# Interface substitutions in an antibody Fv against L-serine dehydratase

## The starting design

The starting design is an antibody Fv whose heavy chain (HC) and light chain (LC) sit on a largely helical surface of L-serine dehydratase from Bacillota. All structures and binding outcomes described here are computed predictions, and none has been measured experimentally.

Target sequence: MREYSVFDILGPIMIGPSSSHTAGAARLGKEARNIVGDDFKAIKFYLHGSFAETYKGHGTDRALVAGALGMEPDDEKLRDALNIAKEKGIDIEFIPTDLGEDKHPNTVKMIFTKNDGSEVEVLGSSIGGGNIQIL

Starting Fv: VH: QVQLVQSGAEVKKPGSSVKVSCKASGGTYLYYSTHWVRQAPGQGLEWMGGIDGYNGKADYNQRFKGRVTITADESTSTAYMELSSLRSEDTAVYYCAREDELDLLEYTIAYWGQGTLVTVSS VL: DIVMTQTPLSLSVTPGQPASISCRSSQSLQYDDVPANLHWYLQKPGQSPQLLIYFVSNRASGVPDRFSGSGSGTDFTLKISRVEAEDVGVYYCMQEQMRRLTFGQGTKLEIK

Here is the predicted structure of the unmutated complex.
Amino acid sequence: MREYSVFDILGPIMIGPSSSHTAGAARLGKEARNIVGDDFKAIKFYLHGSFAETYKGHGTDRALVAGALGMEPDDEKLRDALNIAKEKGIDIEFIPTDLGEDKHPNTVKMIFTKNDGSEVEVLGSSIGGGNIQIL
Amino acid sequence: QVQLVQSGAEVKKPGSSVKVSCKASGGTYLYYSTHWVRQAPGQGLEWMGGIDGYNGKADYNQRFKGRVTITADESTSTAYMELSSLRSEDTAVYYCAREDELDLLEYTIAYWGQGTLVTVSS
Amino acid sequence: DIVMTQTPLSLSVTPGQPASISCRSSQSLQYDDVPANLHWYLQKPGQSPQLLIYFVSNRASGVPDRFSGSGSGTDFTLKISRVEAEDVGVYYCMQEQMRRLTFGQGTKLEIK
């Protein structure tokens, strides 16, 4: 079995992030969804460090939501993630915050409000090259 | 291609209010922010505030705190800026400016309206 | 609030010669390896501003390659390798942080 290469991931349209702030953010959102399930009505994204300073403009906001909606990092619908969330009646909020000096600057705390009103927290970091770490 | 068309010029007396509209056309009504920027005669650009297209939350330059209100009507793709308690120093061209995606989920202000001259005189 | 300072405030350039405009922020705009949320606009006489450069160094659509941007941290530069008559106007740098925008004072470019 051959290892996958950069050539294997090049498709007809590469609408996806190539940095820790977009590809990693989408993977963080998707992994949080895998942990929480798909029965939620709201997400609060508490953004630390670099994520807090850059999420506007660099598409980190759309990438996080797209992942939480189940999209892959290279999904062309990532740019529409906020529209899709609103159509599904999912409330989204982004909150710049300080999660402590011991956290990677690309750290987000994601609080999902389930349909029954209960909350599930996922904390994770994008640690470079699109790699993530759930904490 | 997005176009931003603003309401026409206005002449106002000190102490009154003005409301300028900014209608987007030629694009989708996506959830990008709309900002208001003014330019007094012979002066530079001054940010007044902006409104988030997704949640409708407005943020304001504190120099205008209490005098400026920014709103949006999603159904008509129109943003509004209202400036109250007008002074002669408020004579300026008022621009709306809107974010759009430029590359790979990167976005910033990409489109500007034609500007609206507001003249405040007694 | 972040203050953006441009230098020079005015310059006069012979056609075909280079021009350079500096923009300095009161605090770092650099966050890890992500380009600063720093952009350049040109306002030609009698016109609305138009985007030239986004995220420090990327040319907007239709902008000639004689325009280039660079910088990091607190110091950013717009360069025009060969000034043409159509380049006259006022150049502004702009930064965004936390949905708040700040413009530099502007640099008026004239042809001499």

Numbering runs sequentially along each chain and follows no antibody scheme. Binder residues carry the label HC or LC, and unlabelled residues belong to the target.

CDR-H3 lies at the centre of the interface, where HC Leu105 and HC Tyr107 form backbone hydrogen bonds with Gly59 and Gly57, respectively. In CDR-H2, HC Asp52 makes a salt bridge with Lys56, while in CDR-H1, HC Tyr31 rests against Asn83 and Lys86. The light chain covers His21, Glu53, Thr54 and His58. Each step is made on the best design so far, called the incumbent, and is compared with it.

## CDR-H2 and the first CDR of each chain

Step 1 makes the substitution HC Y54K in CDR-H2, where the tyrosine lies against Leu82 and Ile92. In the prediction, Y54K seems to diminish affinity, and it is dropped. The variant cannot be placed reliably on the target, so its contacts are unknown. A flexible, charged lysine is probably a poor replacement for a ring covering aliphatic side chains.

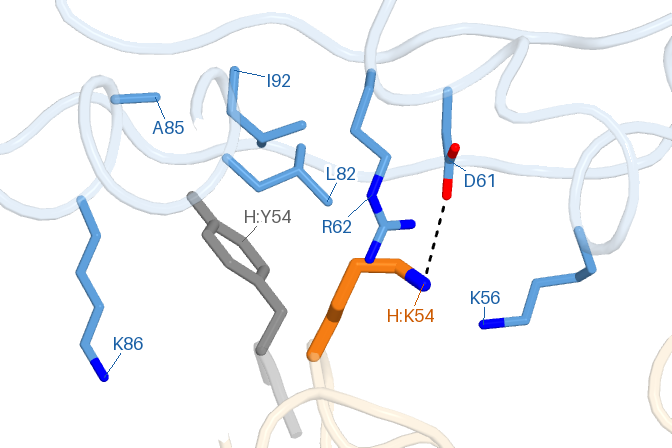
HC Y54K is shown with the old side chain in gray, the new one in orange and target residues, including Leu82, Lys86 and Ile92, in blue. Only one of the repeated predictions is pictured each time, with dashes for its possible hydrogen bonds; the text counts only contacts that most of the models share.

Step 2 combines HC L30W in CDR-H1 with LC V34A in CDR-L1. The leucine only grazes Asn83, and the valine contacts His21 and His58. The predicted effect on binding is roughly neutral, so the starting design remains the incumbent. HC Trp30 leans on Lys86, and LC Ala34 still reaches both histidines. LC Asp33 gains a hydrogen bond to Ser19, while Glu53 loses its bond to LC Gln97 and gains a backbone bond to LC Met98. Either both substitutions are tolerated or their effects cancel.

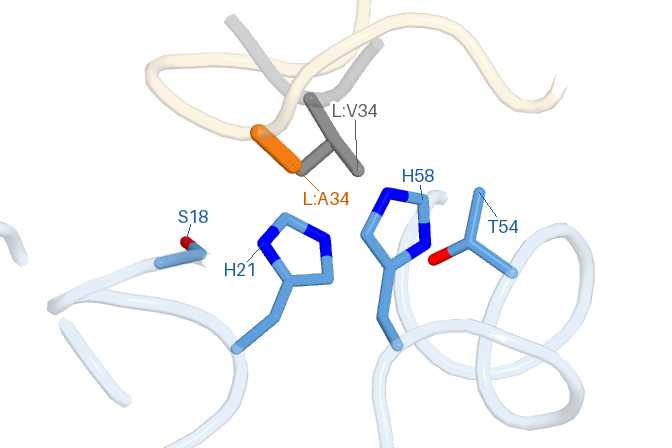
LC V34A is shown with target Ser18, His21, Thr54 and His58.

Step 3 pairs HC D52W with HC Y54I, replacing the CDR-H2 aspartate that bridges to Lys56 and the tyrosine over Leu82 and Ile92. This variant is predicted to be far less able to bind the target and is set aside. No dependable binding geometry emerges. The lost charge, the bulk of tryptophan and the missing tyrosine ring could each contribute, and this step cannot separate them.

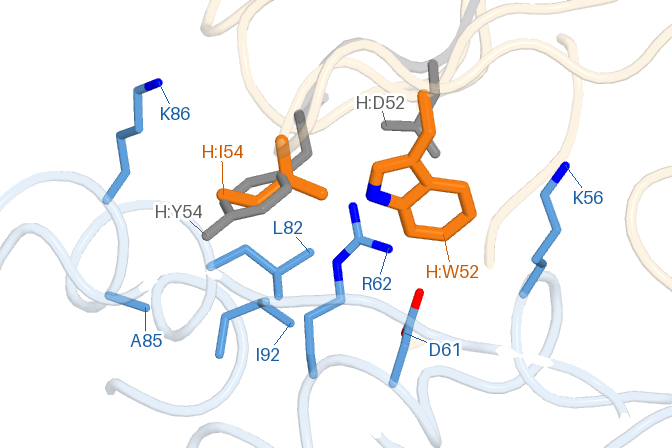
HC D52W and HC Y54I are shown with target residues including Lys56, Leu82 and Ile92.

## CDR-H3 and the surrounding loops

Step 4 introduces HC E106R in CDR-H3 and LC E96T in CDR-L3. The glutamates make only marginal contact, with Gly57 and Lys56 respectively. With this pair, the binder is expected to bind much less tightly, and the incumbent stands. The variant's placement is uncertain, and the slight original contacts do not explain so large a loss. One possibility is that removing acidic groups and adding an arginine is unfavorable near Lys56 and Arg62.

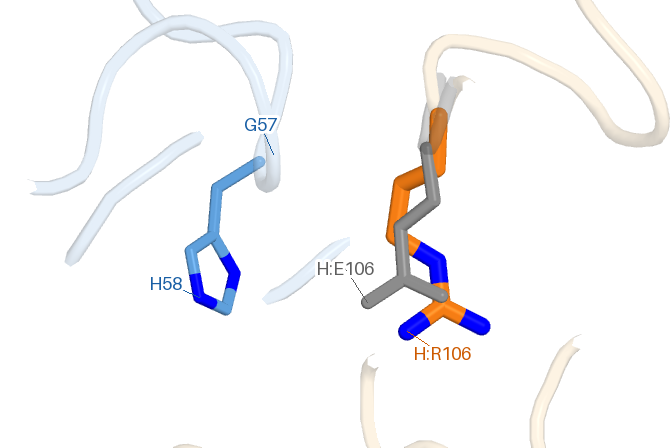
HC E106R is shown with target Gly57 and His58.

Step 5 makes HC Y107S in CDR-H3. The tyrosine lies against Lys56, Gly57 and Arg62, and hydrogen-bonds to Asp61, Arg62 and the Gly57 backbone. Y107S seems to diminish predicted affinity sharply and is not kept. The resulting complex is too uncertain to interpret, but serine is presumably too short to supply the ring's packing or to put a hydroxyl within reach of the same partners.

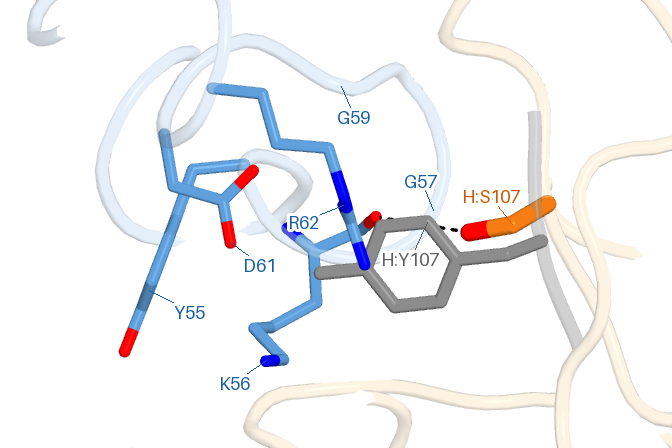
HC Y107S is shown with target residues including Lys56, Gly57, Asp61 and Arg62.

Step 6 joins HC L105W in CDR-H3 to LC P35H in CDR-L1. The leucine contacts Leu78 and Arg79 and pairs its backbone with Gly59, while the proline backbone hydrogen-bonds to His58. The computed effect on binding is strongly negative, and neither substitution is retained. The variant has no well-defined position on the target. Tryptophan may overfill the space beside Leu78, or losing proline may loosen CDR-L1, but neither change is tested alone.

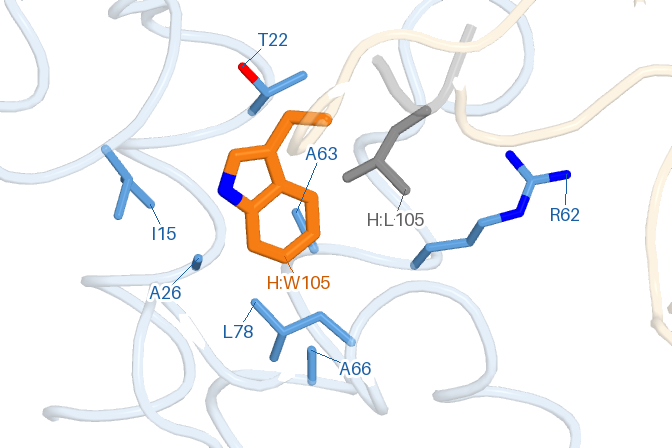
HC L105W is shown with target residues including Thr22, Arg62 and Leu78.

Step 7 combines HC S33D in CDR-H1 with HC L104Y in CDR-H3. The serine just reaches Lys56, and the leucine brushes Met14 and Gly16. This variant is predicted to be better able to bind the target and becomes the incumbent.

HC Asp33 now lies against Lys56 and forms a salt bridge with it, while HC Asp52 loses its own. HC Tyr104 covers Gly16, Pro17 and Arg79 and hydrogen-bonds to the Asp75 backbone. Elsewhere, HC Tyr107 gains contact with Gly59 and LC Met98 with Ala52, although LC Arg99 comes close to the similarly charged Lys56. Both the relocated salt bridge and the broader aromatic packing are plausible sources of the gain.

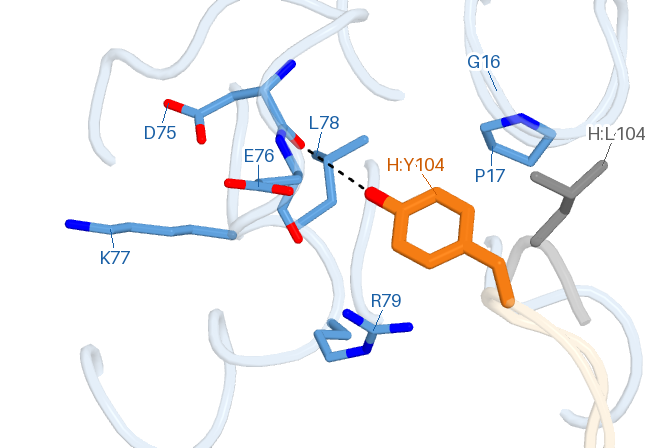
HC L104Y is shown with target residues including Gly16, Pro17, Asp75 and Arg79.

## CDR-L1 and the aromatic residues of CDR-H3

Step 8 makes LC D32E, lengthening a CDR-L1 aspartate that touches His21 and hydrogen-bonds to Asn106. With D32E, the binder is expected to bind about as tightly, and the incumbent keeps its aspartate. The glutamate preserves the Asn106 bond and exchanges the His21 contact for a hydrogen bond to Ser20, apparently an even trade.

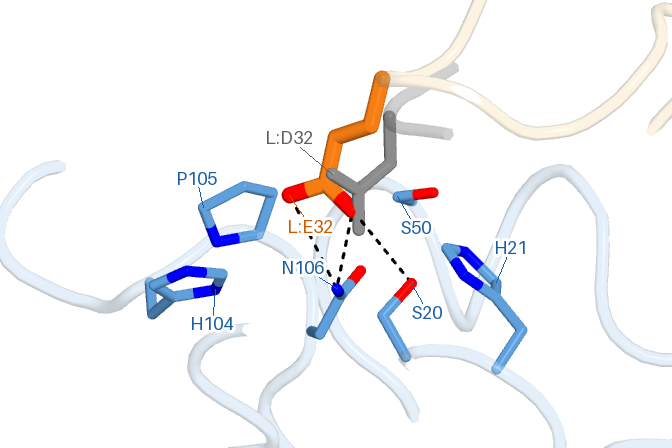
LC D32E is shown with target residues including Ser20, His21 and Asn106.

Step 9, HC Y104F, removes the hydroxyl from the tyrosine that covers Gly16, Pro17 and Arg79 and bonds to the Asp75 backbone. Y104F seems to enhance modelled affinity and is carried forward. The phenylalanine settles against Glu76 and Arg79. This suggests that the ring is the useful feature, and that the hydrogen bond does not repay the cost of taking the hydroxyl out of water.

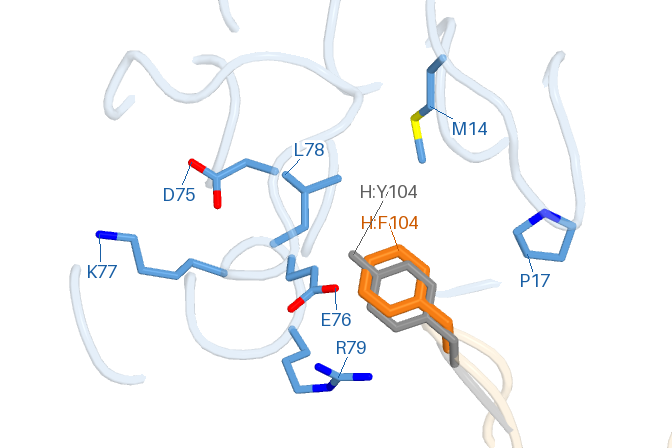
HC Y104F is shown with target residues including Pro17, Asp75, Glu76 and Arg79.

Step 10 makes HC Y107R. In the incumbent, this tyrosine lies along Gly57, Gly59 and Arg62, with hydrogen bonds to Arg62 and the Gly57 backbone. The predicted effect on binding is negative, so the tyrosine stays. The arginine keeps the backbone bond and still touches Arg62, but brings a positive charge beside it. HC Asp52 replaces HC Glu99 in a salt bridge to Lys56, and packing shifts around Pro17 and Tyr55. Repulsion probably contributes, although the earlier serine result suggests that losing the ring is costly in itself.

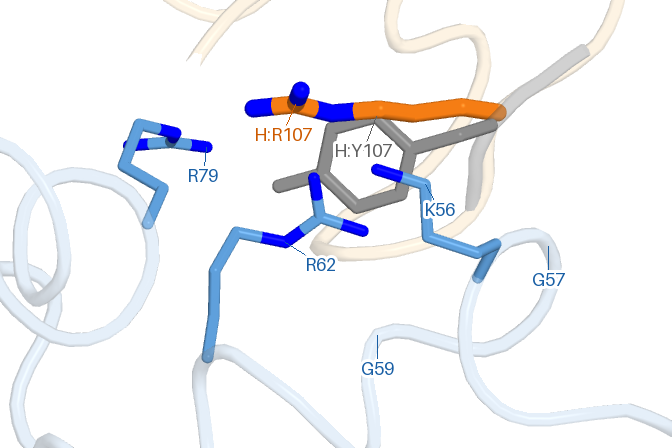
HC Y107R is shown with target residues including Gly57, Gly59 and Arg62.

Step 11, LC V34G, removes the CDR-L1 side chain that rests on His21 and His58. The variant is predicted to be less able to bind the target and is dropped. Glycine leaves both histidines and only skims Pro17 and Ser18. Nearby, LC Asp32 gains contact with His21, and LC Tyr31 trades packing against Ser50 for a backbone hydrogen bond. Since alanine keeps the histidine contacts in step 2, even a small nonpolar side chain may suffice here.

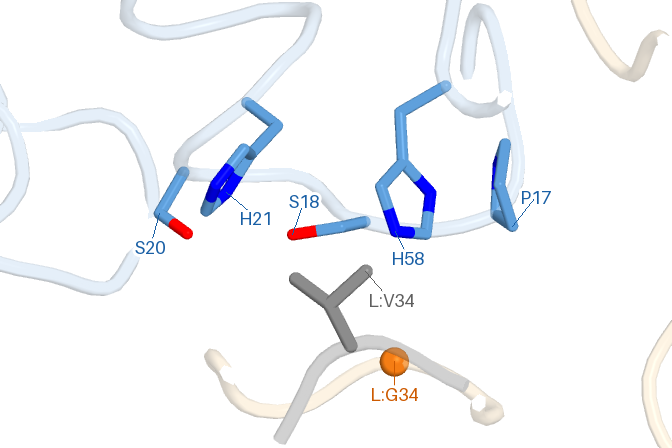
LC V34G is shown with target residues including Pro17, Ser18, His21 and His58.

## CDR-H1 and the edge of CDR-H3

Step 12 makes HC L30R in CDR-H1, where the incumbent's leucine has no consistent contact with the target. With L30R, the binder is expected to bind more tightly, and this variant becomes the incumbent. The arginine forms a salt bridge with Asp80, lies against Arg79 and makes a backbone hydrogen bond to Arg62. Further hydrogen bonds link the HC Tyr29 backbone to Asn83 and HC Tyr54 to the Lys86 backbone. Pairing with Asp80 probably anchors the loop well enough to outweigh the like charge of Arg79.

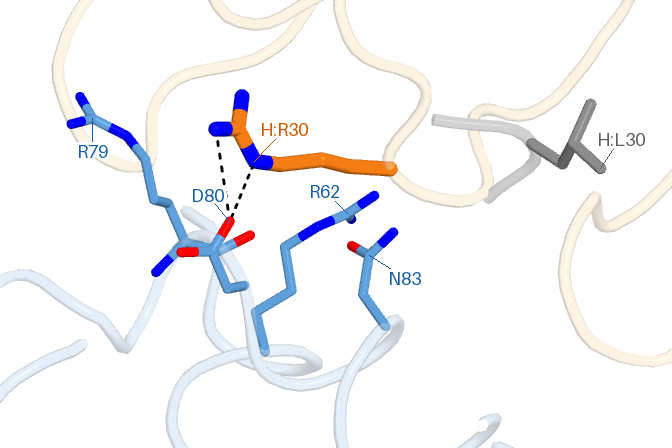
HC L30R is shown with target Arg62, Arg79, Asp80 and Asn83, with the old binder laid onto the new pose.

Step 13, HC R30K, keeps the positive charge but replaces the arginine that engages Asp80, Arg79 and Arg62. The computed effect on binding is strongly negative, and arginine is retained. Lysine makes only a glancing contact with Asn83, and the bonds gained by HC Tyr29 and HC Tyr54 disappear. Charge alone therefore appears insufficient. The longer reach and flat guanidinium group of arginine may be needed, as leucine, tryptophan and lysine all fail to engage Asp80.

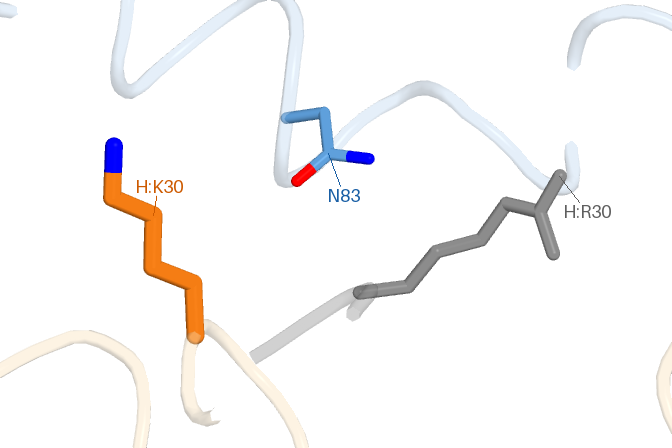
HC R30K is shown with target Asn83, with the old binder laid onto the new pose.

Step 14 makes HC E106G in CDR-H3, where the glutamate lightly touches Gly57 and His58. E106G seems to diminish predicted affinity greatly and is not adopted. Glycine still grazes Gly57, so the local contacts do not explain the loss. Farther away, HC Phe104 leaves Pro17, and the hydrogen bonds from HC Tyr54 to Lys86 and LC Asp33 to Ser20 are lost. Together with step 4, this suggests that the glutamate supports the loop's shape or its charge balance.

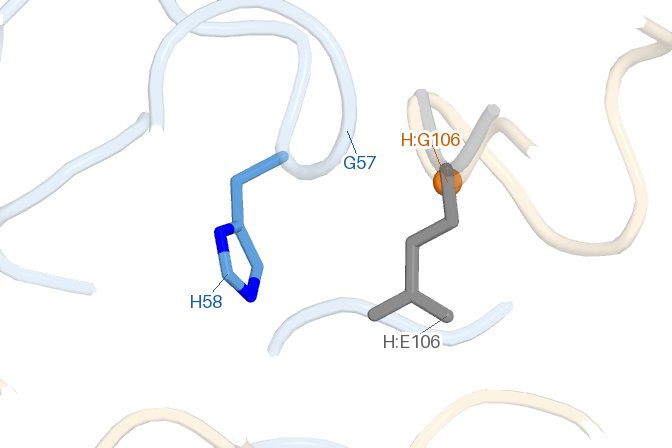
HC E106G is shown with target Gly57 and His58.

## The complete interface

The best design overall is the incumbent from step 12. It differs from the start by HC L30R, S33D and L104F, and is predicted to bind far better, with a confidently modelled interface.

Final Fv: VH: QVQLVQSGAEVKKPGSSVKVSCKASGGTYRYYDTHWVRQAPGQGLEWMGGIDGYNGKADYNQRFKGRVTITADESTSTAYMELSSLRSEDTAVYYCAREDELDFLEYTIAYWGQGTLVTVSS VL: DIVMTQTPLSLSVTPGQPASISCRSSQSLQYDDVPANLHWYLQKPGQSPQLLIYFVSNRASGVPDRFSGSGSGTDFTLKISRVEAEDVGVYYCMQEQMRRLTFGQGTKLEIK

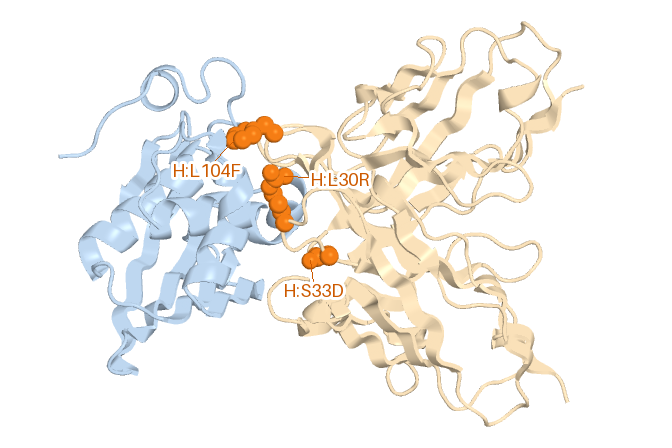
The final complex is shown with the target in pale blue, the binder in pale orange and the side chains that differ from the start as orange spheres.

The predictions favor a binder whose CDR-H3 pairs with the target backbone at Gly57 and Gly59, using leucine at HC 105 and tyrosine at HC 107. Around this core they favor phenylalanine at HC 104 against Pro17, Glu76 and Arg79, tyrosine at HC 54 over Leu82 and Ile92, and a small nonpolar side chain at LC 34 against His21 and His58. Acidic residues at HC 33, 99 and 101 complement the basic patch of Lys56, Arg62 and Arg79, while arginine at HC 30 reaches Asp80.

The predictions disfavor lysine at HC 30 or 54, serine or arginine at HC 107, and glycine at LC 34 or HC 106, where the heavy-chain glutamate is worth keeping despite its sparse contacts. Tryptophan at HC 52 or 105 is also suspect, although each appears only alongside another substitution.